Minibinder variants against ribonuclease VapC22

The target was VapC22, a bacterial ribonuclease. Its binding site was a largely hydrophobic surface of helices and loops, with a few charged side chains among the nonpolar ones.

Target sequence: MLRVLLDTHVFLWWITDDPRLSERARGVIRSGRNELFLSAASGWEIAIKAGLGRIRVAEPMGSFLVDQMVRNGIEALPVSMRHALHVHTLPPFHRDPFDRMLVAQAQLEDLEILTADPAIRQYAVRAIW

Starting sequence of the 63-residue minibinder: MTKEEELKVARSFKASFKLFLIETKPTLEERKVLFKFFRAIGHKFFPENKELFDNEEEFLNLI

Computed backbone of the complex, before any changes:
């Protein structure tokens, strides 16, 4: 049994059945034996991207995303002050603020990260793809 | 996306960040650290309106 934090793209690719999601990643999500998490930080990132027209999600977006999480057994992971402040301590391997938040949360909550992003693998986290 | 269209989304994000600050009630020193996160998001997503995210004193006074 794994405790797995989904990166934002992985979540979006799963709910849209996007072929960019690897078969290993699909297996992890589909297993039914793993605890799956989506960060509130990913929720913020999705809201920003949808507002900018970079992605399209069903309206009302809040209800849609929550419904998808419930249907897929994905738990919300809140952003705590401890998580937010931990981001400042991370090495400067890349600039993406939401990816850095996911790394911080994974470190503090002892989670695997399901991600295709090689930049995330540079941090002291366990990445799956 | 025009600067004006982007500005609407940027203002919405700023309002959401203010709610996060209200809920978590960070100290002044913690808000100084959080400004770095706020600015990084602003610069990545709102390049036509970066100036909204560069004023630390304004950010510290959101709450």
């Amino acid at each position: 049994m794994l405790r797995v934090l989904l990166d934002t793209h992985v979540f979006l690719w799963w709910i849209t059945d996007d072929p960019r999601l690897s078969e290993r990643a699909r297996g992890v999500i589909r297993s039914g034996r793993n605890e799956l998490f989506l960060s509130a930080a990913s929720g913020w990132e999705i809201a920003i991207k949808a507002g900018l027209g970079r992605i399209r999600v069903a309206e009302p977006m809040g209800s849609f995303l929550v419904d998808q999480m419930v249907r897929n057994g994905i738990e919300a992971l809140p952003v705590s002050m401890r998580h937010a402040l931990h981001v400042h301590t991370l090495p400067p391997f890349h600039r993406d603020p939401f990816d850095r938040m996911l790394v911080a949360q994974a470190q503090l909550e002892d989670l695997e990260i399901l991600t295709a992003d090689p930049a995330i693998r540079q941090y002291a986290v366990r990445a799956i793809w | 996306m025009t600067k004006e269209e982007e500005l609407k989304v940027a203002r919405s994000f700023k309002a959401s960040f203010k709610l996060f600050l209200i809920e978590t009630k960070p100290t002044l020193e913690e808000r100084k650290v959080l400004f770095k996160f706020f600015r990084a998001i602003g610069h990545k997503f709102f390049p036509e309106n970066k100036e909204l995210f560069d004023n630390e004193e304004e950010f510290l006074n959101l709450i």

The binder's first helix lay against target W44, I48, G51, L52, V79 and M81. Its second ran from target M81, L85 and H88 past D96, P97, F98 and M101 to I48, K49 and L52. All structures and outcomes here came from computation, and none from an assay. Each mutant carried one replacement and was compared with the parent sequence, meaning the best design up to that point.

The first mutant had P to Y at position 26, in the loop between the binder's helices, where the proline rested on target M81. As a result, predicted affinity was lost. The mutant could not be placed on the target with confidence, so no contacts explained the loss, though proline may have helped shape the turn.

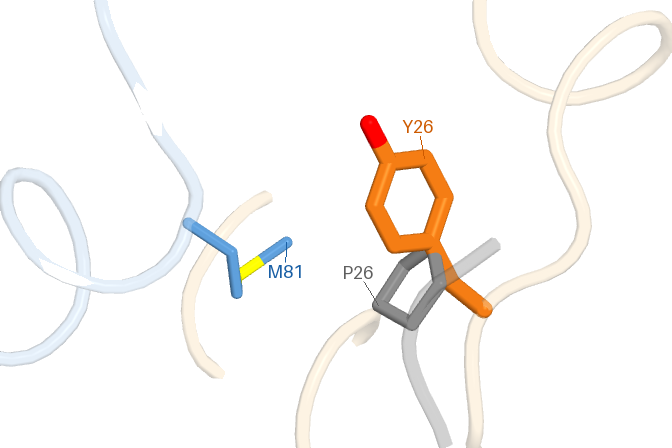
P to Y at position 26 beside target M81, with the old side chain in gray, the new one in orange and the target residue in blue. Each close-up shows one of several predicted models, with close polar atoms joined by dashes; some don't hold up in repeat predictions, and the text doesn't count them.

V to M at position 9 replaced a first-helix valine that touched target G51 and L52. For predicted binding, this was detrimental. The methionine's placement was uncertain, but a longer side chain may have fitted poorly so near the target backbone at G51.

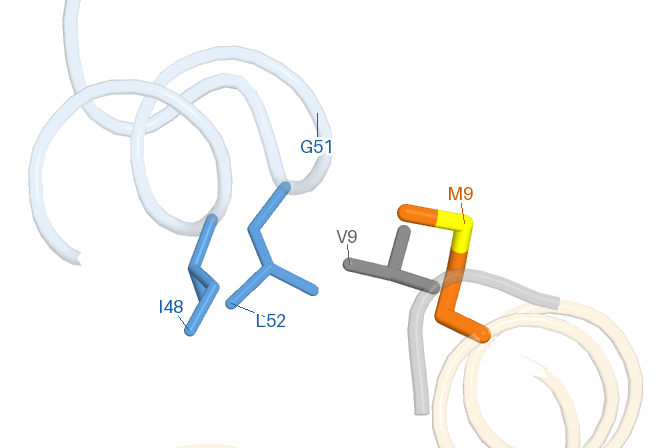
V to M at position 9, with target I48, G51 and L52.

L to F at position 34 changed a second-helix leucine lying against target M81. The binder bearing it was predicted to engage the target about as tightly as the parent sequence, and it was not kept. F34 reached target A84 as well as M81, and binder F37 met target F98. However, binder T24 left target M81 and binder V33 left target H88, so gains and losses may have cancelled.

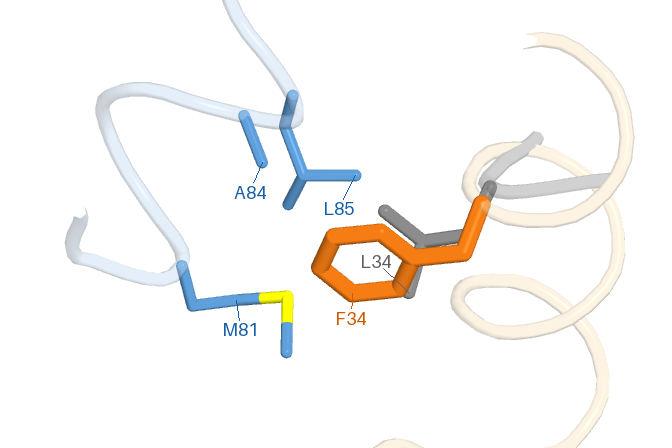
L to F at position 34, with target M81, A84 and L85.

V to H at position 9 put a polar ring where valine had met target G51 and L52. Predicted affinity fell as a result. No reliable bound arrangement emerged, and histidine was perhaps too bulky or too polar for this spot.

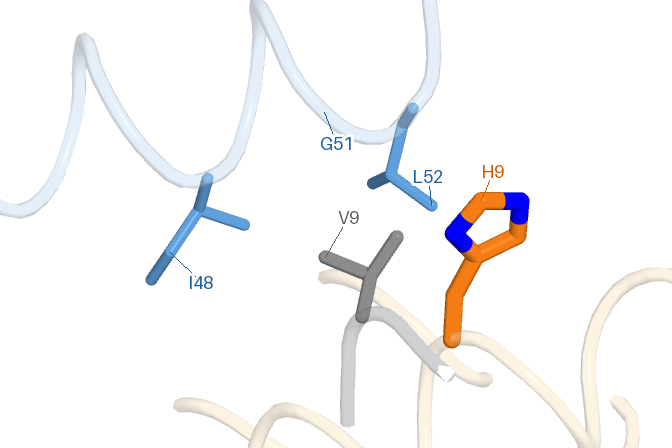
V to H at position 9, with target I48, G51 and L52.

K to F at position 44 removed a second-helix lysine that formed a salt bridge with target D96. The replacement was beneficial for modelled binding, and this mutant became the parent sequence. F44 lay across target R95, D96 and P97, while binder A40 lost touch with P97. Covering this loop with a ring was probably worth more than the salt bridge, since exposed charge pairs compete with water.

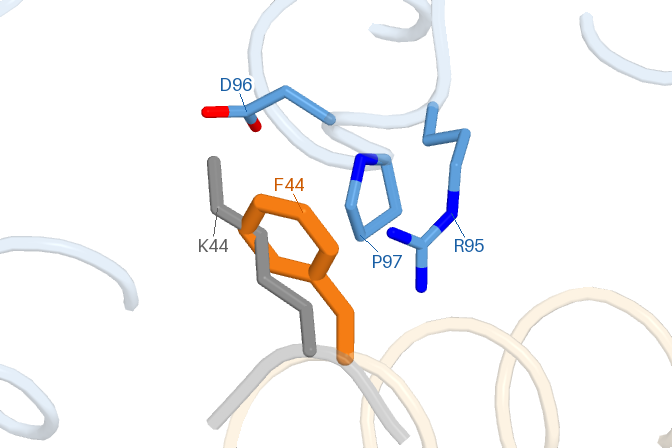
K to F at position 44, with target R95, D96 and P97.

V to F at position 9 exchanged the valine next to target G51 and L52 for a nonpolar ring. This binder was predicted to hold the target far less tightly than the parent sequence. Its contacts could not be assigned reliably. Since methionine, histidine and phenylalanine all fared worse than valine, size seemed a likelier cause than polarity.

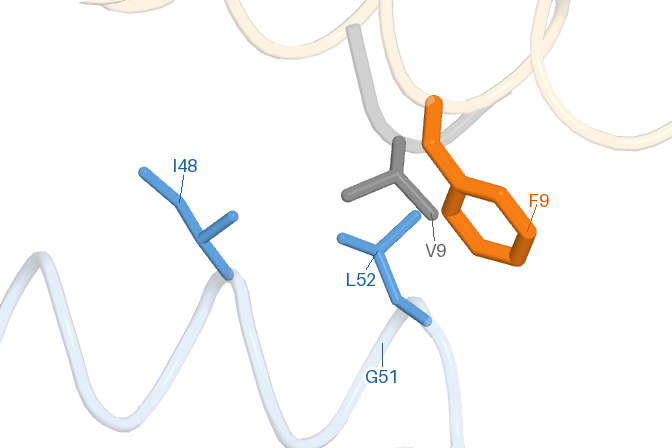
V to F at position 9, with target I48, G51 and L52.

F to L at position 20 altered a first-helix residue that sat against target W44 and V79. As a result, a great deal of predicted affinity was lost. The modelled complex was too uncertain to interpret, but leucine presumably lacked the reach and flat face that phenylalanine offered the target's tryptophan.

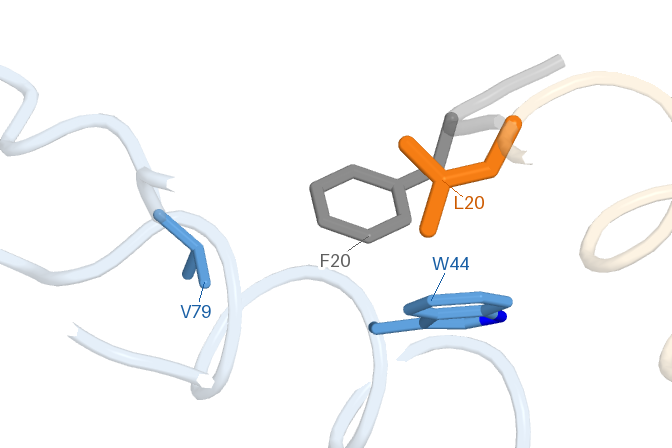
F to L at position 20, with target W44 and V79.

F to W at position 37 enlarged a second-helix ring that contacted target P97 and M101. This benefited predicted binding and was carried forward alongside F44. W37 touched target W44, F98 and M101 and made a hydrogen bond to the backbone of P97. The indole likely filled this hydrophobic area more fully, while supplying an NH donor that phenylalanine lacked.

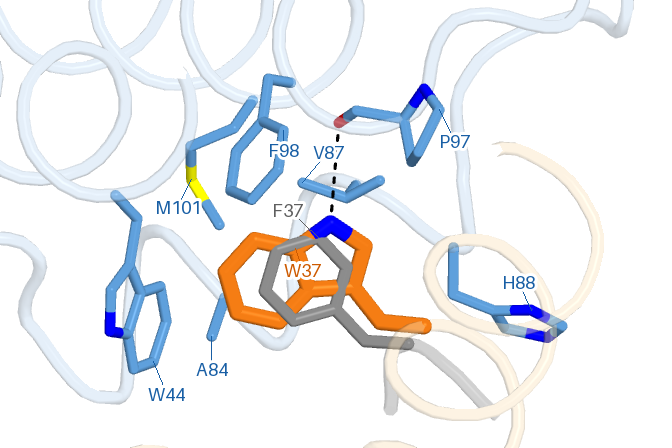
F to W at position 37, with target residues including W44, P97, F98 and M101.

V to F at position 33 replaced a second-helix valine nestled against target L85 and H88. The resulting binder was expected to engage the target far less tightly than the parent sequence. F33 kept the same partners, while binder T24 came away from target M81. The ring may have wedged the surfaces apart, although so small a change in contacts did not fully explain the loss.

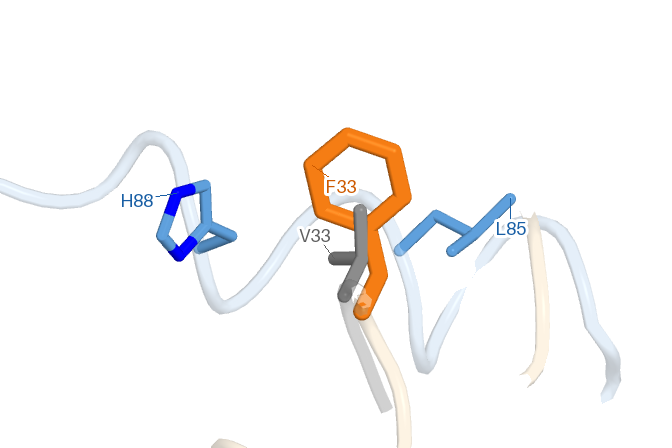
V to F at position 33, with target L85 and H88.

F to I at position 45 changed the end of the second helix, where phenylalanine lay among target I48, K49, L52 and F98. Computed affinity dropped sharply as a result. There was no trustworthy placement to inspect, but a shorter, branched side chain probably could not fill the space an aromatic ring had occupied.

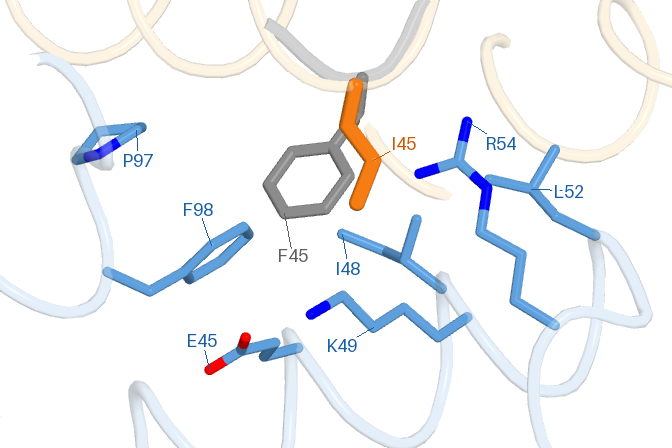
F to I at position 45, with target residues including I48, K49, L52 and F98.

F to Y at position 45 added a hydroxyl to that same ring among target I48, K49, L52 and F98. For predicted binding this was highly beneficial, and Y45 joined W37 and F44 in the parent sequence. The tyrosine gave up target L52, kept I48, K49 and F98, and formed a hydrogen bond to D96. Binder A40 also regained target P97. The gain plausibly came from giving the target's carboxylate a partner while retaining aromatic packing.

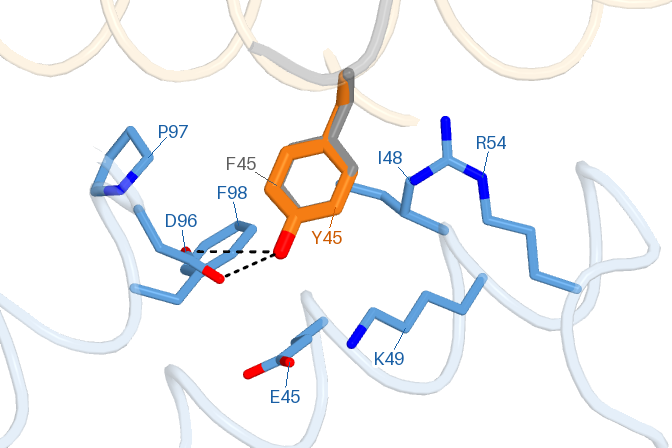
F to Y at position 45, with target residues including I48, K49, D96 and F98.

T to S at position 24 took a methyl group from a first-helix residue touching target M81. This binder was predicted to hold the target about as tightly as the parent sequence, which stayed unchanged. S24 only grazed M81, binder S16 lost its packing against target W44, and binder W37 reached target V79. The methyl group apparently mattered little.

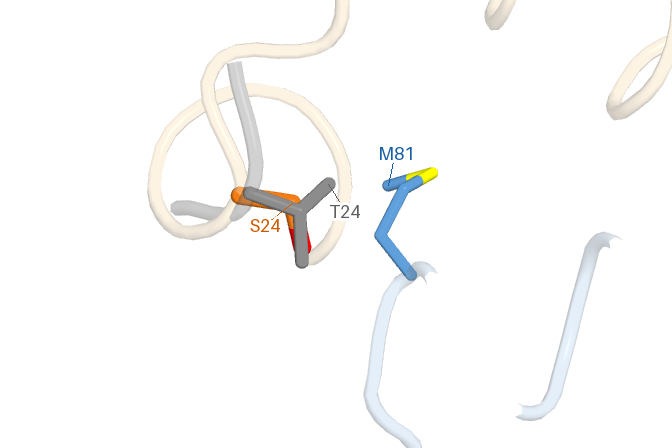
T to S at position 24, with target M81.

E to Y at position 30 replaced a second-helix glutamate lying along target M81 and L85. Predicted affinity was lost as a result. Y30 touched the same residues and binder W37 gained target V79, but packing was lost between binder S16 and target W44 and between binder V33 and target H88. The ring may have shifted the binder without finding new partners of its own.

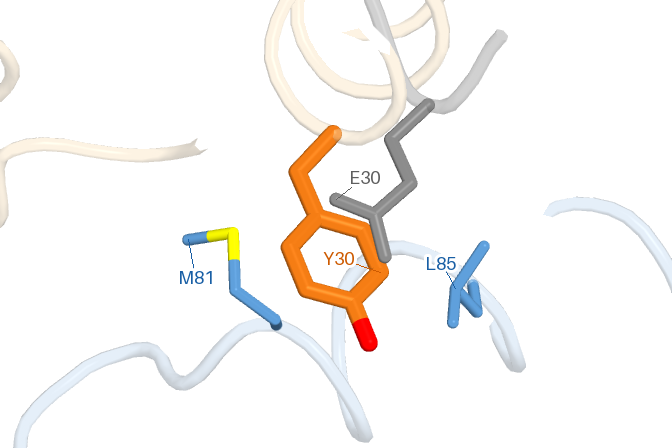
E to Y at position 30, with target M81 and L85.

F to K at position 44 put the starting lysine back in place of the ring on target R95, D96 and P97. This was detrimental to modelled binding, so F44 stayed. The lysine touched only P97 and did not recover its salt bridge, although binder W37 gained packing on target P97. The result supported the idea that this loop favored a broad ring over a charge.

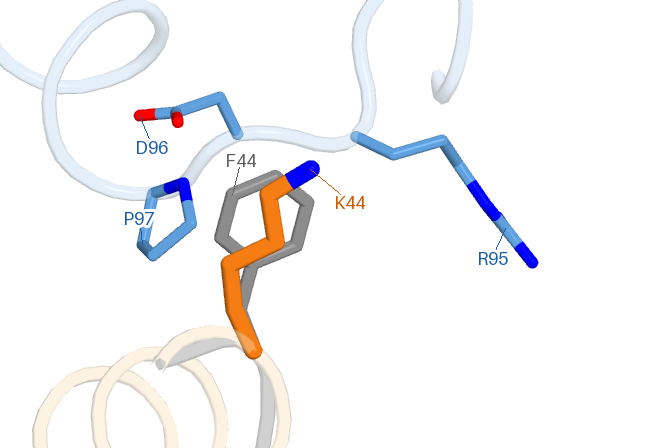
F to K at position 44, with target R95, D96 and P97.

T to I at position 24 made the residue beside target M81 larger and nonpolar. The mutant was expected to engage the target about as tightly as the parent sequence and was not adopted. I24 merely brushed target V79 and M81. Binder W37 gained V79, while binder S16, P26 and E30 lost packing on target W44, M81 and L85, respectively. As with serine, the position seemed peripheral.

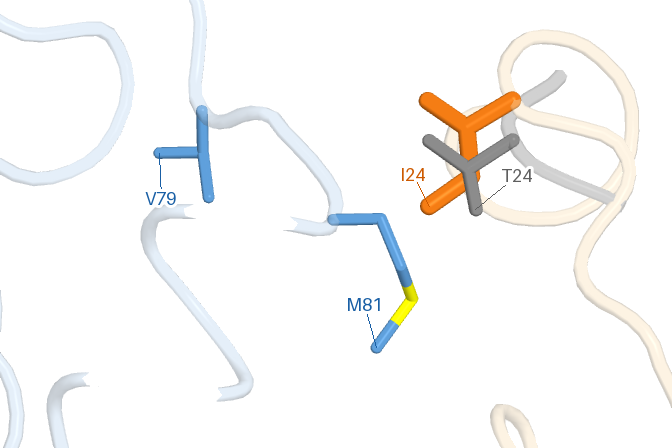
T to I at position 24, with target V79 and M81.

K to E at position 36 reversed the charge of a second-helix lysine that leaned on target H88 and hydrogen bonded to it. Predicted affinity was neither appreciably gained nor lost, and K36 was retained. E36 made no lasting contact with the target, suggesting that the lysine's hydrogen bond had contributed little.

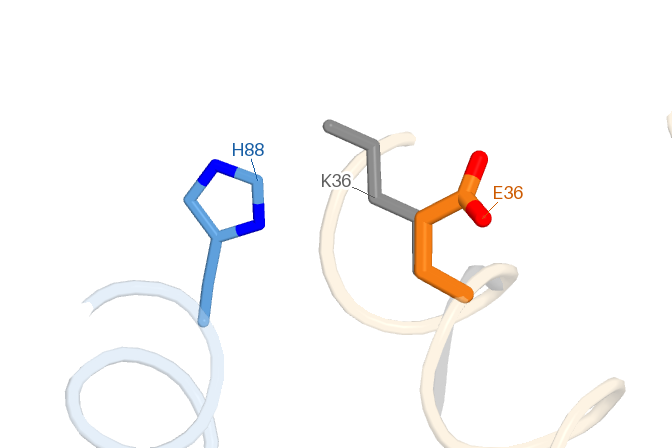
K to E at position 36, with target H88.

The best design combined F to W at position 37, K to F at position 44 and F to Y at position 45. Its interface was modelled with confidence, and its predicted binding was far better than that of the start.

Final sequence: MTKEEELKVARSFKASFKLFLIETKPTLEERKVLFKWFRAIGHFYFPENKELFDNEEEFLNLI

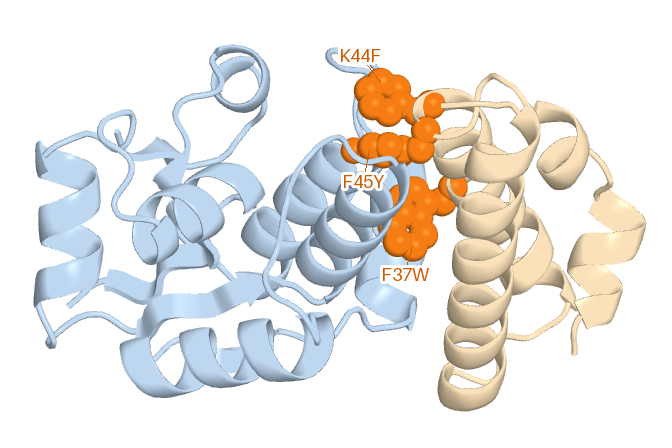
The final complex, with the target in pale blue, the binder in pale orange and the side chains that differ from the start as orange spheres.

Overall, the predictions favored aromatic side chains on the binder's second helix, facing the target's surface from R95 to M101. They preferred tryptophan at binder position 37, bonded to the backbone of target P97, phenylalanine at 44, spread over the target loop, and tyrosine at 45, bonded to target D96. On the first helix they favored keeping F20 against target W44 and V79. Binder F13, F17, I41 and F46 also made hydrophobic contacts but were never varied.

The predictions also favored compact valines at binder positions 9 and 33 and proline at 26, while positions 24, 34 and 36 tolerated the replacements tried. They argued against larger side chains at 9, phenylalanine at 33, tyrosine at 26 or 30, and giving up the aromatic ring at 20, 44 or 45.